Reading a minibinder interface through its mutations

An arginine sits directly beside an aspartate on a loop of our target, the DUF2344 domain-containing protein from Chloroflexota. Elsewhere in the site are a helical patch and a pair of strands that mix lysines with hydrophobic side chains. Facing them is a mostly helical, 91-residue minibinder.

Target sequence: MDDNLPIKQRLYIRFGKFDALIYTSNLDVAKTWERVLRRANLPILYSQGFNTRPRIILASALPLGISSECEILDVSMREPIELAGVAERIQATSPAGLRIYDITEVPVRSGTLPTRVRSSEYRIHFEDGIDQPDLQARIDKLIGSDTMFKTKEVKGKPINVNVRPLVYDLHIDENGDLIAHLTVGDRGNVRPDEILTEMGLAEPVVSIHRFRLHIDPNPT

Starting binder: MHPRIKDLLEFFQEEFEDAKADDITDERKGEMLKYVADNLEQDFELFIYTLKKAGEDVDEKESRKAFKKLYDDIMVEALELLKEYGWYTEN

Predicted structure:
Amino acid sequence: MDDNLPIKQRLYIRFGKFDALIYTSNLDVAKTWERVLRRANLPILYSQGFNTRPRIILASALPLGISSECEILDVSMREPIELAGVAERIQATSPAGLRIYDITEVPVRSGTLPTRVRSSEYRIHFEDGIDQPDLQARIDKLIGSDTMFKTKEVKGKPINVNVRPLVYDLHIDENGDLIAHLTVGDRGNVRPDEILTEMGLAEPVVSIHRFRLHIDPNPT
Amino acid sequence: MHPRIKDLLEFFQEEFEDAKADDITDERKGEMLKYVADNLEQDFELFIYTLKKAGEDVDEKESRKAFKKLYDDIMVEALELLKEYGWYTEN
Repeated sequence: MDDNLPIKQRLYIRFGKFDALIYTSNLDVAKTWERVLRRANLPILYSQGFNTRPRIILASALPLGISSECEILDVSMREPIELAGVAERIQATSPAGLRIYDITEVPVRSGTLPTRVRSSEYRIHFEDGIDQPDLQARIDKLIGSDTMFKTKEVKGKPINVNVRPLVYDLHIDENGDLIAHLTVGDRGNVRPDEILTEMGLAEPVVSIHRFRLHIDPNPT
Repeated sequence: MHPRIKDLLEFFQEEFEDAKADDITDERKGEMLKYVADNLEQDFELFIYTLKKAGEDVDEKESRKAFKKLYDDIMVEALELLKEYGWYTEN
């Protein structure tokens, strides 16, 4: 990143991602946000170089097909703006399924947001129901194991990655839904669907929702 | 190469360069690089699937070669940074 760019203001935009928008790739989310912010006439800062990019960063990429109420966008401005009414301005230029909750100003020298995300929590709802004792037994089996191996091919060589440490907790909530507390952001690649596959539950129809991000405080 | 796939690879090339430049610990940087590679893989498979379903010519062999080159570059660097922290074993 080019540290010579003058960042004049830095904003966190809290938002939700719902409906058909949940099937948007990381590239298309980034392009969507650029269009939304430009149409709202916000003075976003762009990087320099051949392929200039807006200086906007998601706290954590959201896996495909998952809705969320807890997303955060880190946006750098090339000039400061007054925040009154800006959330409404952004909402007015947003596609269906993008819900703007609030905007806060943070210190310009705040740490990179993704590096402060430690984990997230997901609610997994089984649309046709699921046998609760069976679900609990599958949870117990996964949690009780020291390992959960995923094999990746890197430079033509198989590499076994133990992702069990990325699974902080699995439990059933008061409504019978599966709650998964997983490493997210810069720490991991264990998605809720991978947990379901490990548990032998890849076939059931589910709705998955991210409802919390755990973020370290901005260092001072 | 299909323009959408070219855009995707350029986007993740920039994410890779940004992650390498971050002033953070080696473990955090390795974790971030691995996360970038995982996101690239997910988006790439989505793009191949959706473009083919829409009847687009994706030149899949060339596209997968380019994707794999970038993916491997990112993952090699991530794994090198993470090796002393117990993140993987080689078999």

Every structure and binding outcome here is computed, and none is measured. Each variant adds a binder mutation to the running best, which at first is the starting binder.

Problem: Binder Glu41, in helix 2, forms a salt bridge with target Lys152. Is complex formation favoured or disfavoured by Glu41Lys?

Solution: Strongly disfavoured, in the prediction. No reliable pose emerges, probably because an attractive pair becomes two repelling lysines. Glu41 stays.

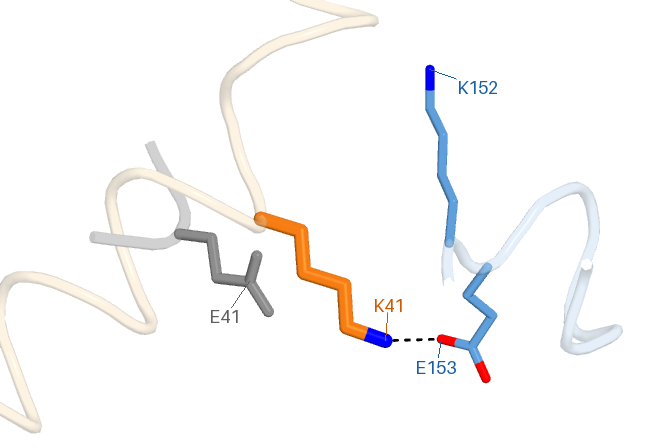
Glu41Lys, with the old side chain in gray, the new one in orange, and target Lys152 and Glu153 in blue. Throughout, dashed lines are the polar contacts of just the one model drawn; the description keeps to bonds found in a majority of the models.

Problem: Binder Asp7, in helix 1, pairs with target Lys31 in a salt bridge. Does Asp7Asn strengthen binding?

Solution: No, predicted binding gets much weaker, and the binder cannot be placed with confidence. Asparagine is similar in size but neutral, which suggests that the charge matters. Asp7 stays.

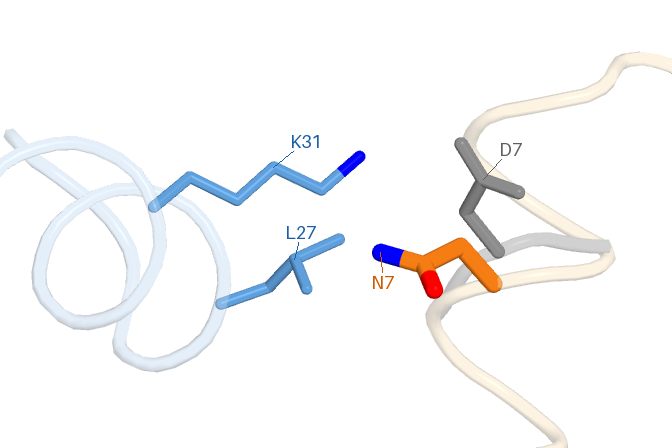
Asp7Asn laid onto the earlier pose, near target Leu27 and Lys31.

Problem: Binder Asp72, in helix 3, rests against target Val154 and Lys155 and hydrogen-bonds to the Lys155 backbone. Does Asp72Asn leave binding unchanged?

Solution: No, modelled binding falls sharply, leaving the pose uncertain. An amide may be a poorer partner for that backbone than a carboxylate. The mutation is dropped.

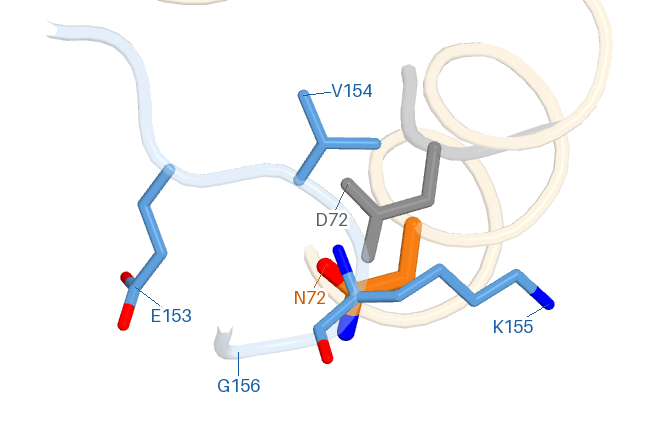
Asp72Asn overlaid on the earlier pose, beside target Val154 and Lys155.

Problem: Binder Tyr88, on the strand, lies against target Ile159 and Val161. What does Tyr88Arg do to affinity?

Solution: It greatly lowers predicted affinity, and no dependable complex results. Those hydrophobic target residues presumably suit an aromatic ring better than a charged group. Tyr88 stays.

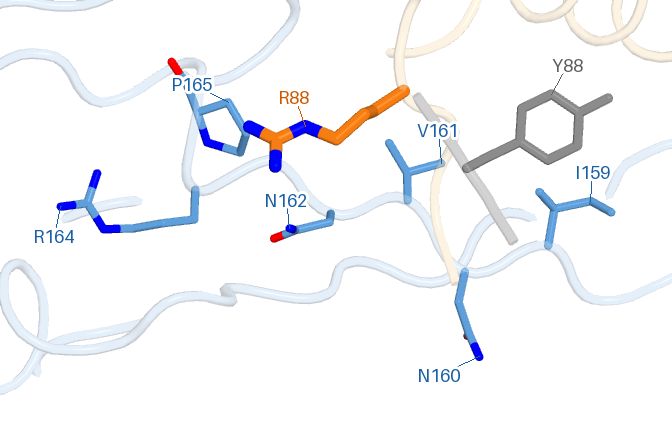
Tyr88Arg laid onto the earlier pose, near target Ile159, Asn160 and Val161.

Problem: Binder Ile24, in a loop, leans on target Thr115. Does Ile24Met favour or disfavour the complex?

Solution: It favours the modelled complex, and this variant becomes the running best. Methionine only grazes Thr115. Binder Glu14 gains contact with target Asn51, while binder Arg28 and Glu31 lose theirs with target Asp186. These changes do not readily explain the gain.

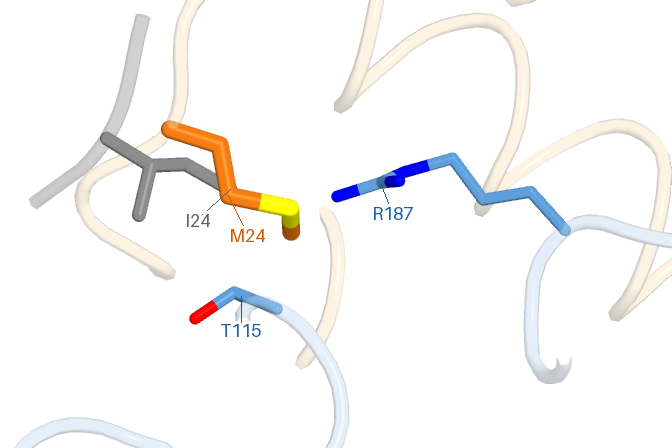
Ile24Met with target Thr115 and Arg187.

Problem: Binder Met32, in helix 2, has no consistent target contact in the running best. Does Met32Asp strengthen binding?

Solution: No, computed binding is far weaker, with no trustworthy pose. Met32 touches target Asp186 in the starting design, so the mutation may bring two negative charges together. Met32 stays.

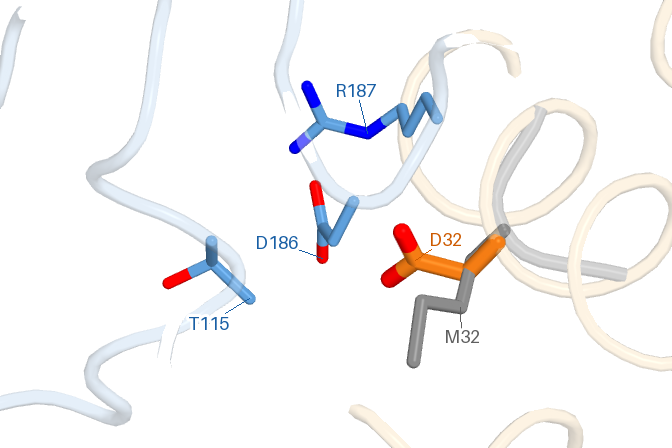
Met32Asp overlaid on the earlier pose, near target Thr115, Asp186 and Arg187.

Problem: Binder Arg28, in helix 2, hydrogen-bonds to the backbone of target Thr115 and sits near the like charge of target Arg118. Does Arg28Ile leave binding unchanged?

Solution: No, predicted binding drops steeply, and the placement becomes uncertain. Isoleucine's side chain cannot make the hydrogen bond, which this version of the binder may depend on. Arg28 stays.

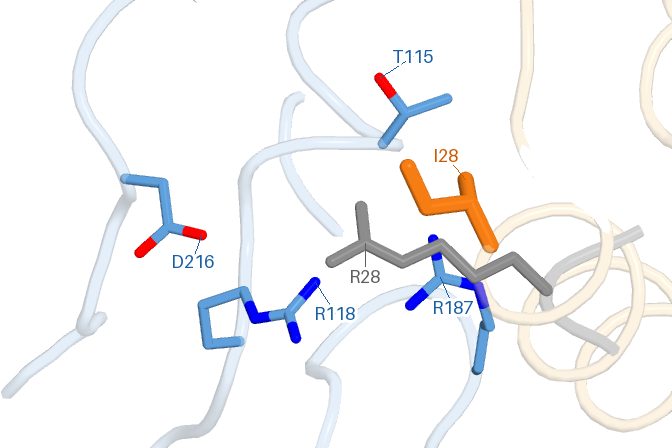
Arg28Ile laid onto the earlier pose, near target Thr115, Arg118 and Arg187.

Problem: Binder Asp72 still touches target Val154 and bonds to the backbone of target Lys155. What does Asp72Met do to affinity?

Solution: It lowers expected affinity a great deal and yields no reliable pose. With both an amide and a hydrophobic chain faring badly, the carboxylate looks important, and it stays.

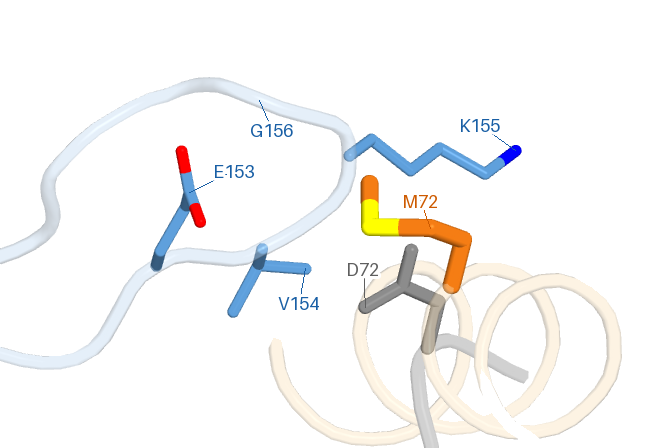
Asp72Met overlaid on the earlier pose, beside target Val154 and Lys155.

Problem: Binder Asp38, in helix 2, has a salt bridge to target Lys152 in the running best. Is complex formation favoured or disfavoured by Asp38Asn?

Solution: Disfavoured, as modelled. Asparagine only brushes target Asn189, the pose shifts, and binder Phe11, Glu14 and Tyr35 lose packing against target Ala30, Arg53 and Ala61, respectively. The charge probably helps position the whole binder. Asp38 stays.

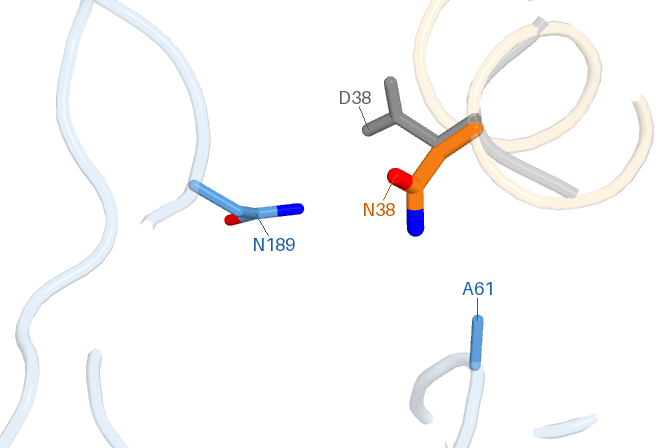
Asp38Asn near target Ala61 and Asn189, with the old binder laid onto the new pose.

Problem: Binder Arg28 retains its hydrogen bond to the backbone of target Thr115. Does Arg28Tyr strengthen binding?

Solution: No, predicted binding gets much weaker, and the complex is poorly defined. In this background a ring apparently substitutes for arginine no better than isoleucine does. The mutation is dropped.

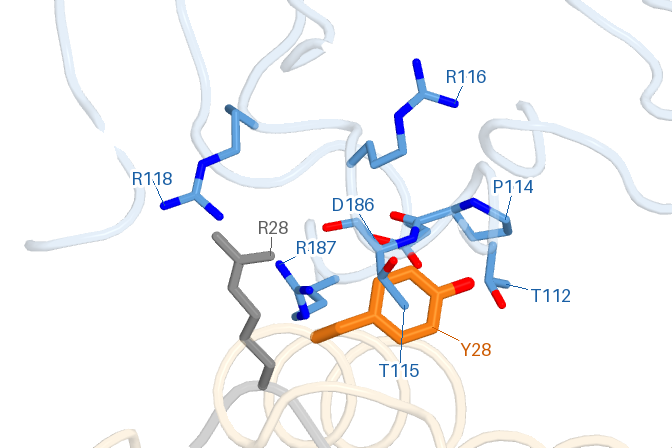
Arg28Tyr laid onto the earlier pose, near target Thr115, Arg118, Asp186 and Arg187.

Problem: Binder Asp7 still forms its salt bridge with target Lys31. Does Asp7Glu leave binding unchanged?

Solution: Yes, computed binding is about the same. Glutamate keeps the bridge and also touches target Leu27. Taken with Asp7Asn, this suggests that charge matters more than length. The running best keeps Asp7.

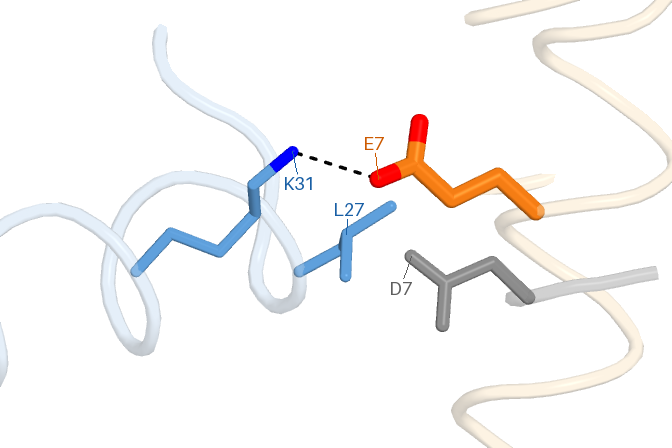
Asp7Glu with target Leu27 and Lys31.

Problem: Binder Glu31, in helix 2, makes only glancing contact with target Arg187. What does Glu31Leu do to affinity?

Solution: It raises predicted affinity greatly, and joins Ile24Met in the running best. Leucine settles against target Arg187 and Gly188. Binder Arg28 regains its salt bridge to target Asp186 and binder Lys34 meets target Val161, though some packing elsewhere is lost. Leucine probably covers the loop's nonpolar atoms better, while removing a negative charge near Asp186.

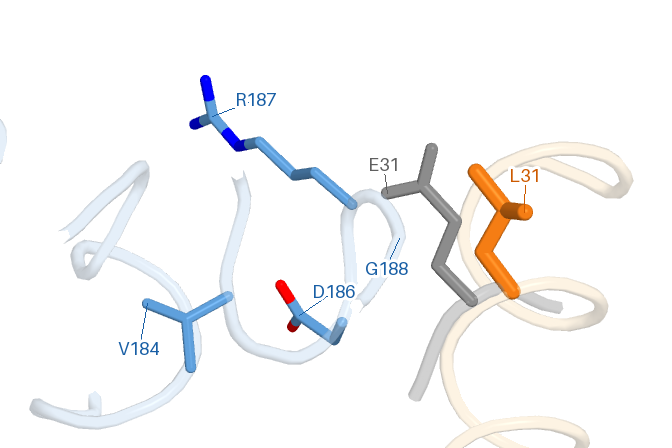
Glu31Leu with target Asp186, Arg187 and Gly188.

Problem: Binder Glu41 remains paired with target Lys152. Does Glu41Trp favour or disfavour the complex?

Solution: It disfavours the predicted complex. Tryptophan finds no lasting contact, and binder Lys34 now sits close to the like charge of Lys152. Bulk seems a poor substitute for an acid here, so Glu41 stays.

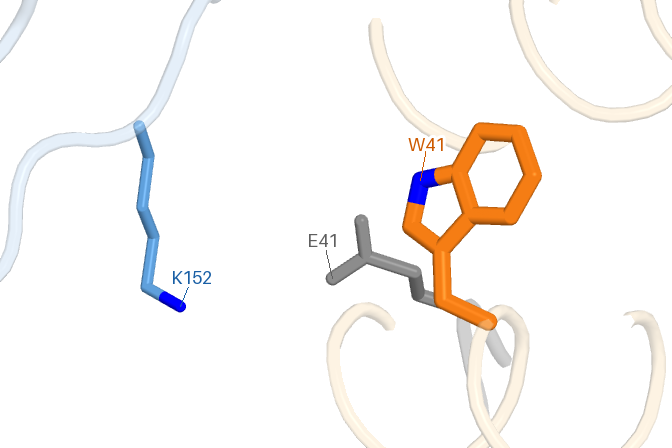
Glu41Trp with target Lys152.

Problem: Binder Asp43, in helix 2, nestles against target Ser25 and Asn26, hydrogen-bonding to both the backbone and side chain of Asn26. Does Asp43Gln strengthen binding?

Solution: No, modelled binding is far weaker, without a convincing pose. Those bonds probably need a short, charged acceptor, although this mutation cannot separate length from charge. Asp43 stays.

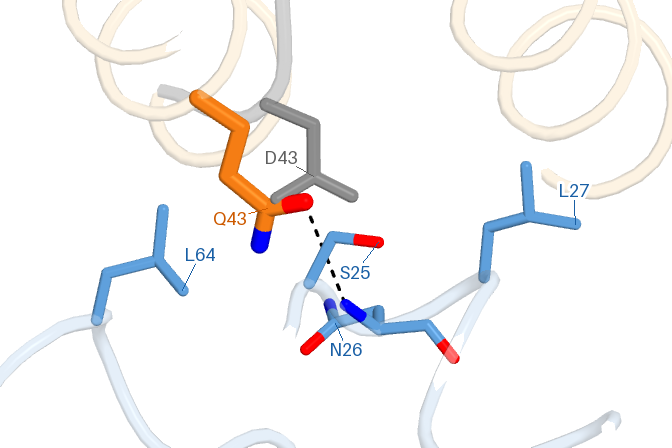
Asp43Gln with target Ser25, Asn26, Leu27 and Leu64.

Problem: Binder Lys34, in helix 2, rests on target Val161. Does Lys34Met leave binding unchanged?

Solution: No, predicted binding goes up, and the mutation enters the running best. Methionine keeps the Val161 contact. Binder Asp38 gains a salt bridge to target Lys150, and binder Met75 touches target Lys152, which loses its bridge to binder Glu41. The likely benefit is similar packing without a positive charge near the target's lysines.

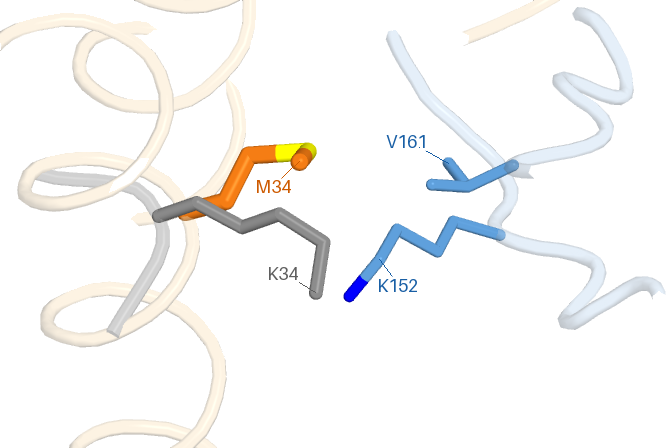
Lys34Met with target Lys152 and Val161.

Problem: Binder Arg28 now bonds to the backbone of target Thr115, bridges to target Asp186 and lies against target Arg187. What does Arg28Tyr do to affinity in this setting?

Solution: It leaves predicted affinity about unchanged. Tyrosine lies against Arg187, while binder Met32 and Gln42 gain hydrogen bonds to the backbones of target Asp186 and Leu64, respectively. Leu31 and Met34, both added since the earlier attempt, may make the binder less reliant on arginine, though their roles cannot be separated. Arg28 stays.

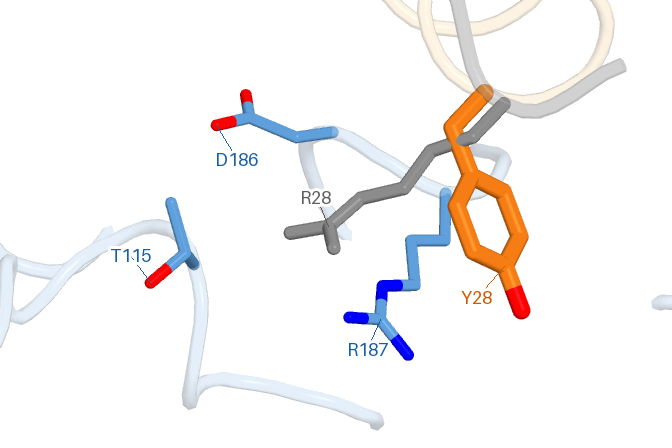
Arg28Tyr with target Thr115, Asp186 and Arg187.

Problem: Binder Asp22, in a loop, has no stable contact with the target. Is complex formation favoured or disfavoured by Asp22Met?

Solution: Neither; computed formation is essentially unaffected. Methionine just skims target Thr115, probably too peripheral a contact to matter. The mutation is not carried forward.

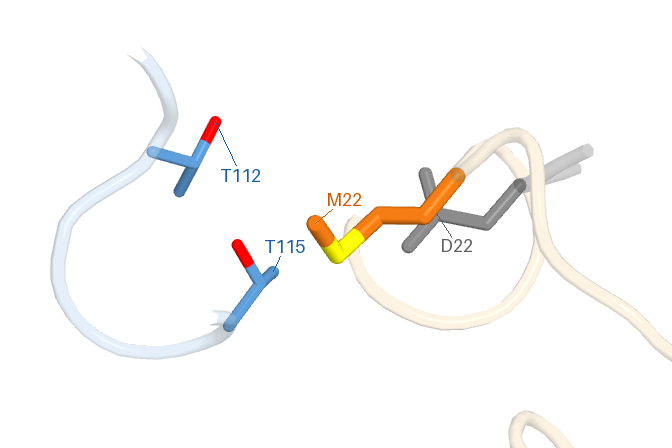
Asp22Met with target Thr112 and Thr115.

Problem: Binder Phe12, in helix 1, makes no persistent target contact. Does Phe12Tyr strengthen binding?

Solution: No, predicted binding stays about the same. Tyrosine hydrogen-bonds to target Asn26, and binder Asp18 gains a salt bridge to target Arg53. These polar contacts may only repay the cost of displacing water. Phe12 stays.

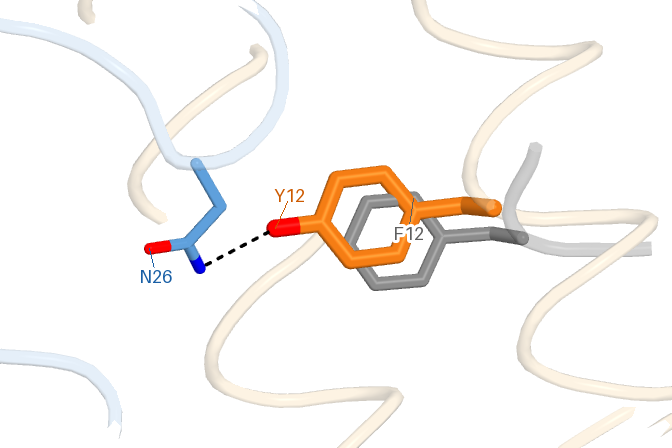
Phe12Tyr with target Asn26.

The best design overall carries Ile24Met, Glu31Leu and Lys34Met. It has a confidently modelled interface and is predicted to bind far better than the start.

Final binder: MHPRIKDLLEFFQEEFEDAKADDMTDERKGLMLMYVADNLEQDFELFIYTLKKAGEDVDEKESRKAFKKLYDDIMVEALELLKEYGWYTEN

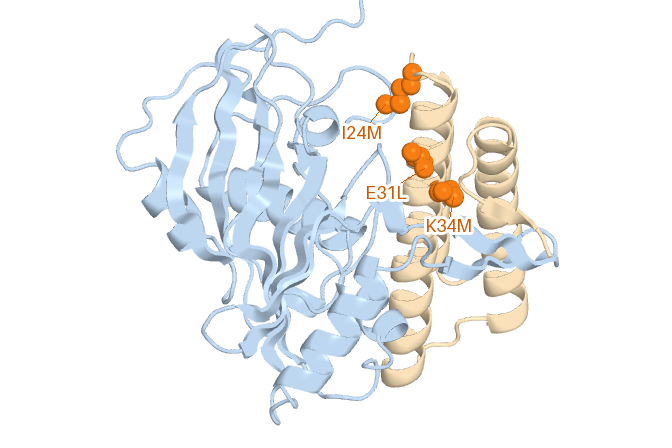
The whole final complex, with the target in pale blue, the binder in pale orange, and side chains that differ from the start as orange spheres.

So what does this target want from a binder? The predictions favour aspartates at binder positions 43 and 72, where they bond to the backbones of target Asn26 and Lys155. They also favour acids facing the target's lysines, at binder positions 7, 38 and 41, although of these only Asp38 holds salt bridges in the final model.

Alongside those charges, the predictions favour nonpolar packing: binder Leu31 on target Arg187, binder Met34 on target Val161, and binder Tyr88 across target Ile159 and Val161. Methionine is preferred to isoleucine at binder position 24, for unclear reasons. Arginine is the safest choice at position 28, with tyrosine tolerated only in the binder carrying Leu31 and Met34.

The changes they disfavour in the binder are a positive charge at 34, 41 or 88, a negative charge at 31 or 32 near target Asp186, and neutral replacements for the favoured acids, even look-alike amides.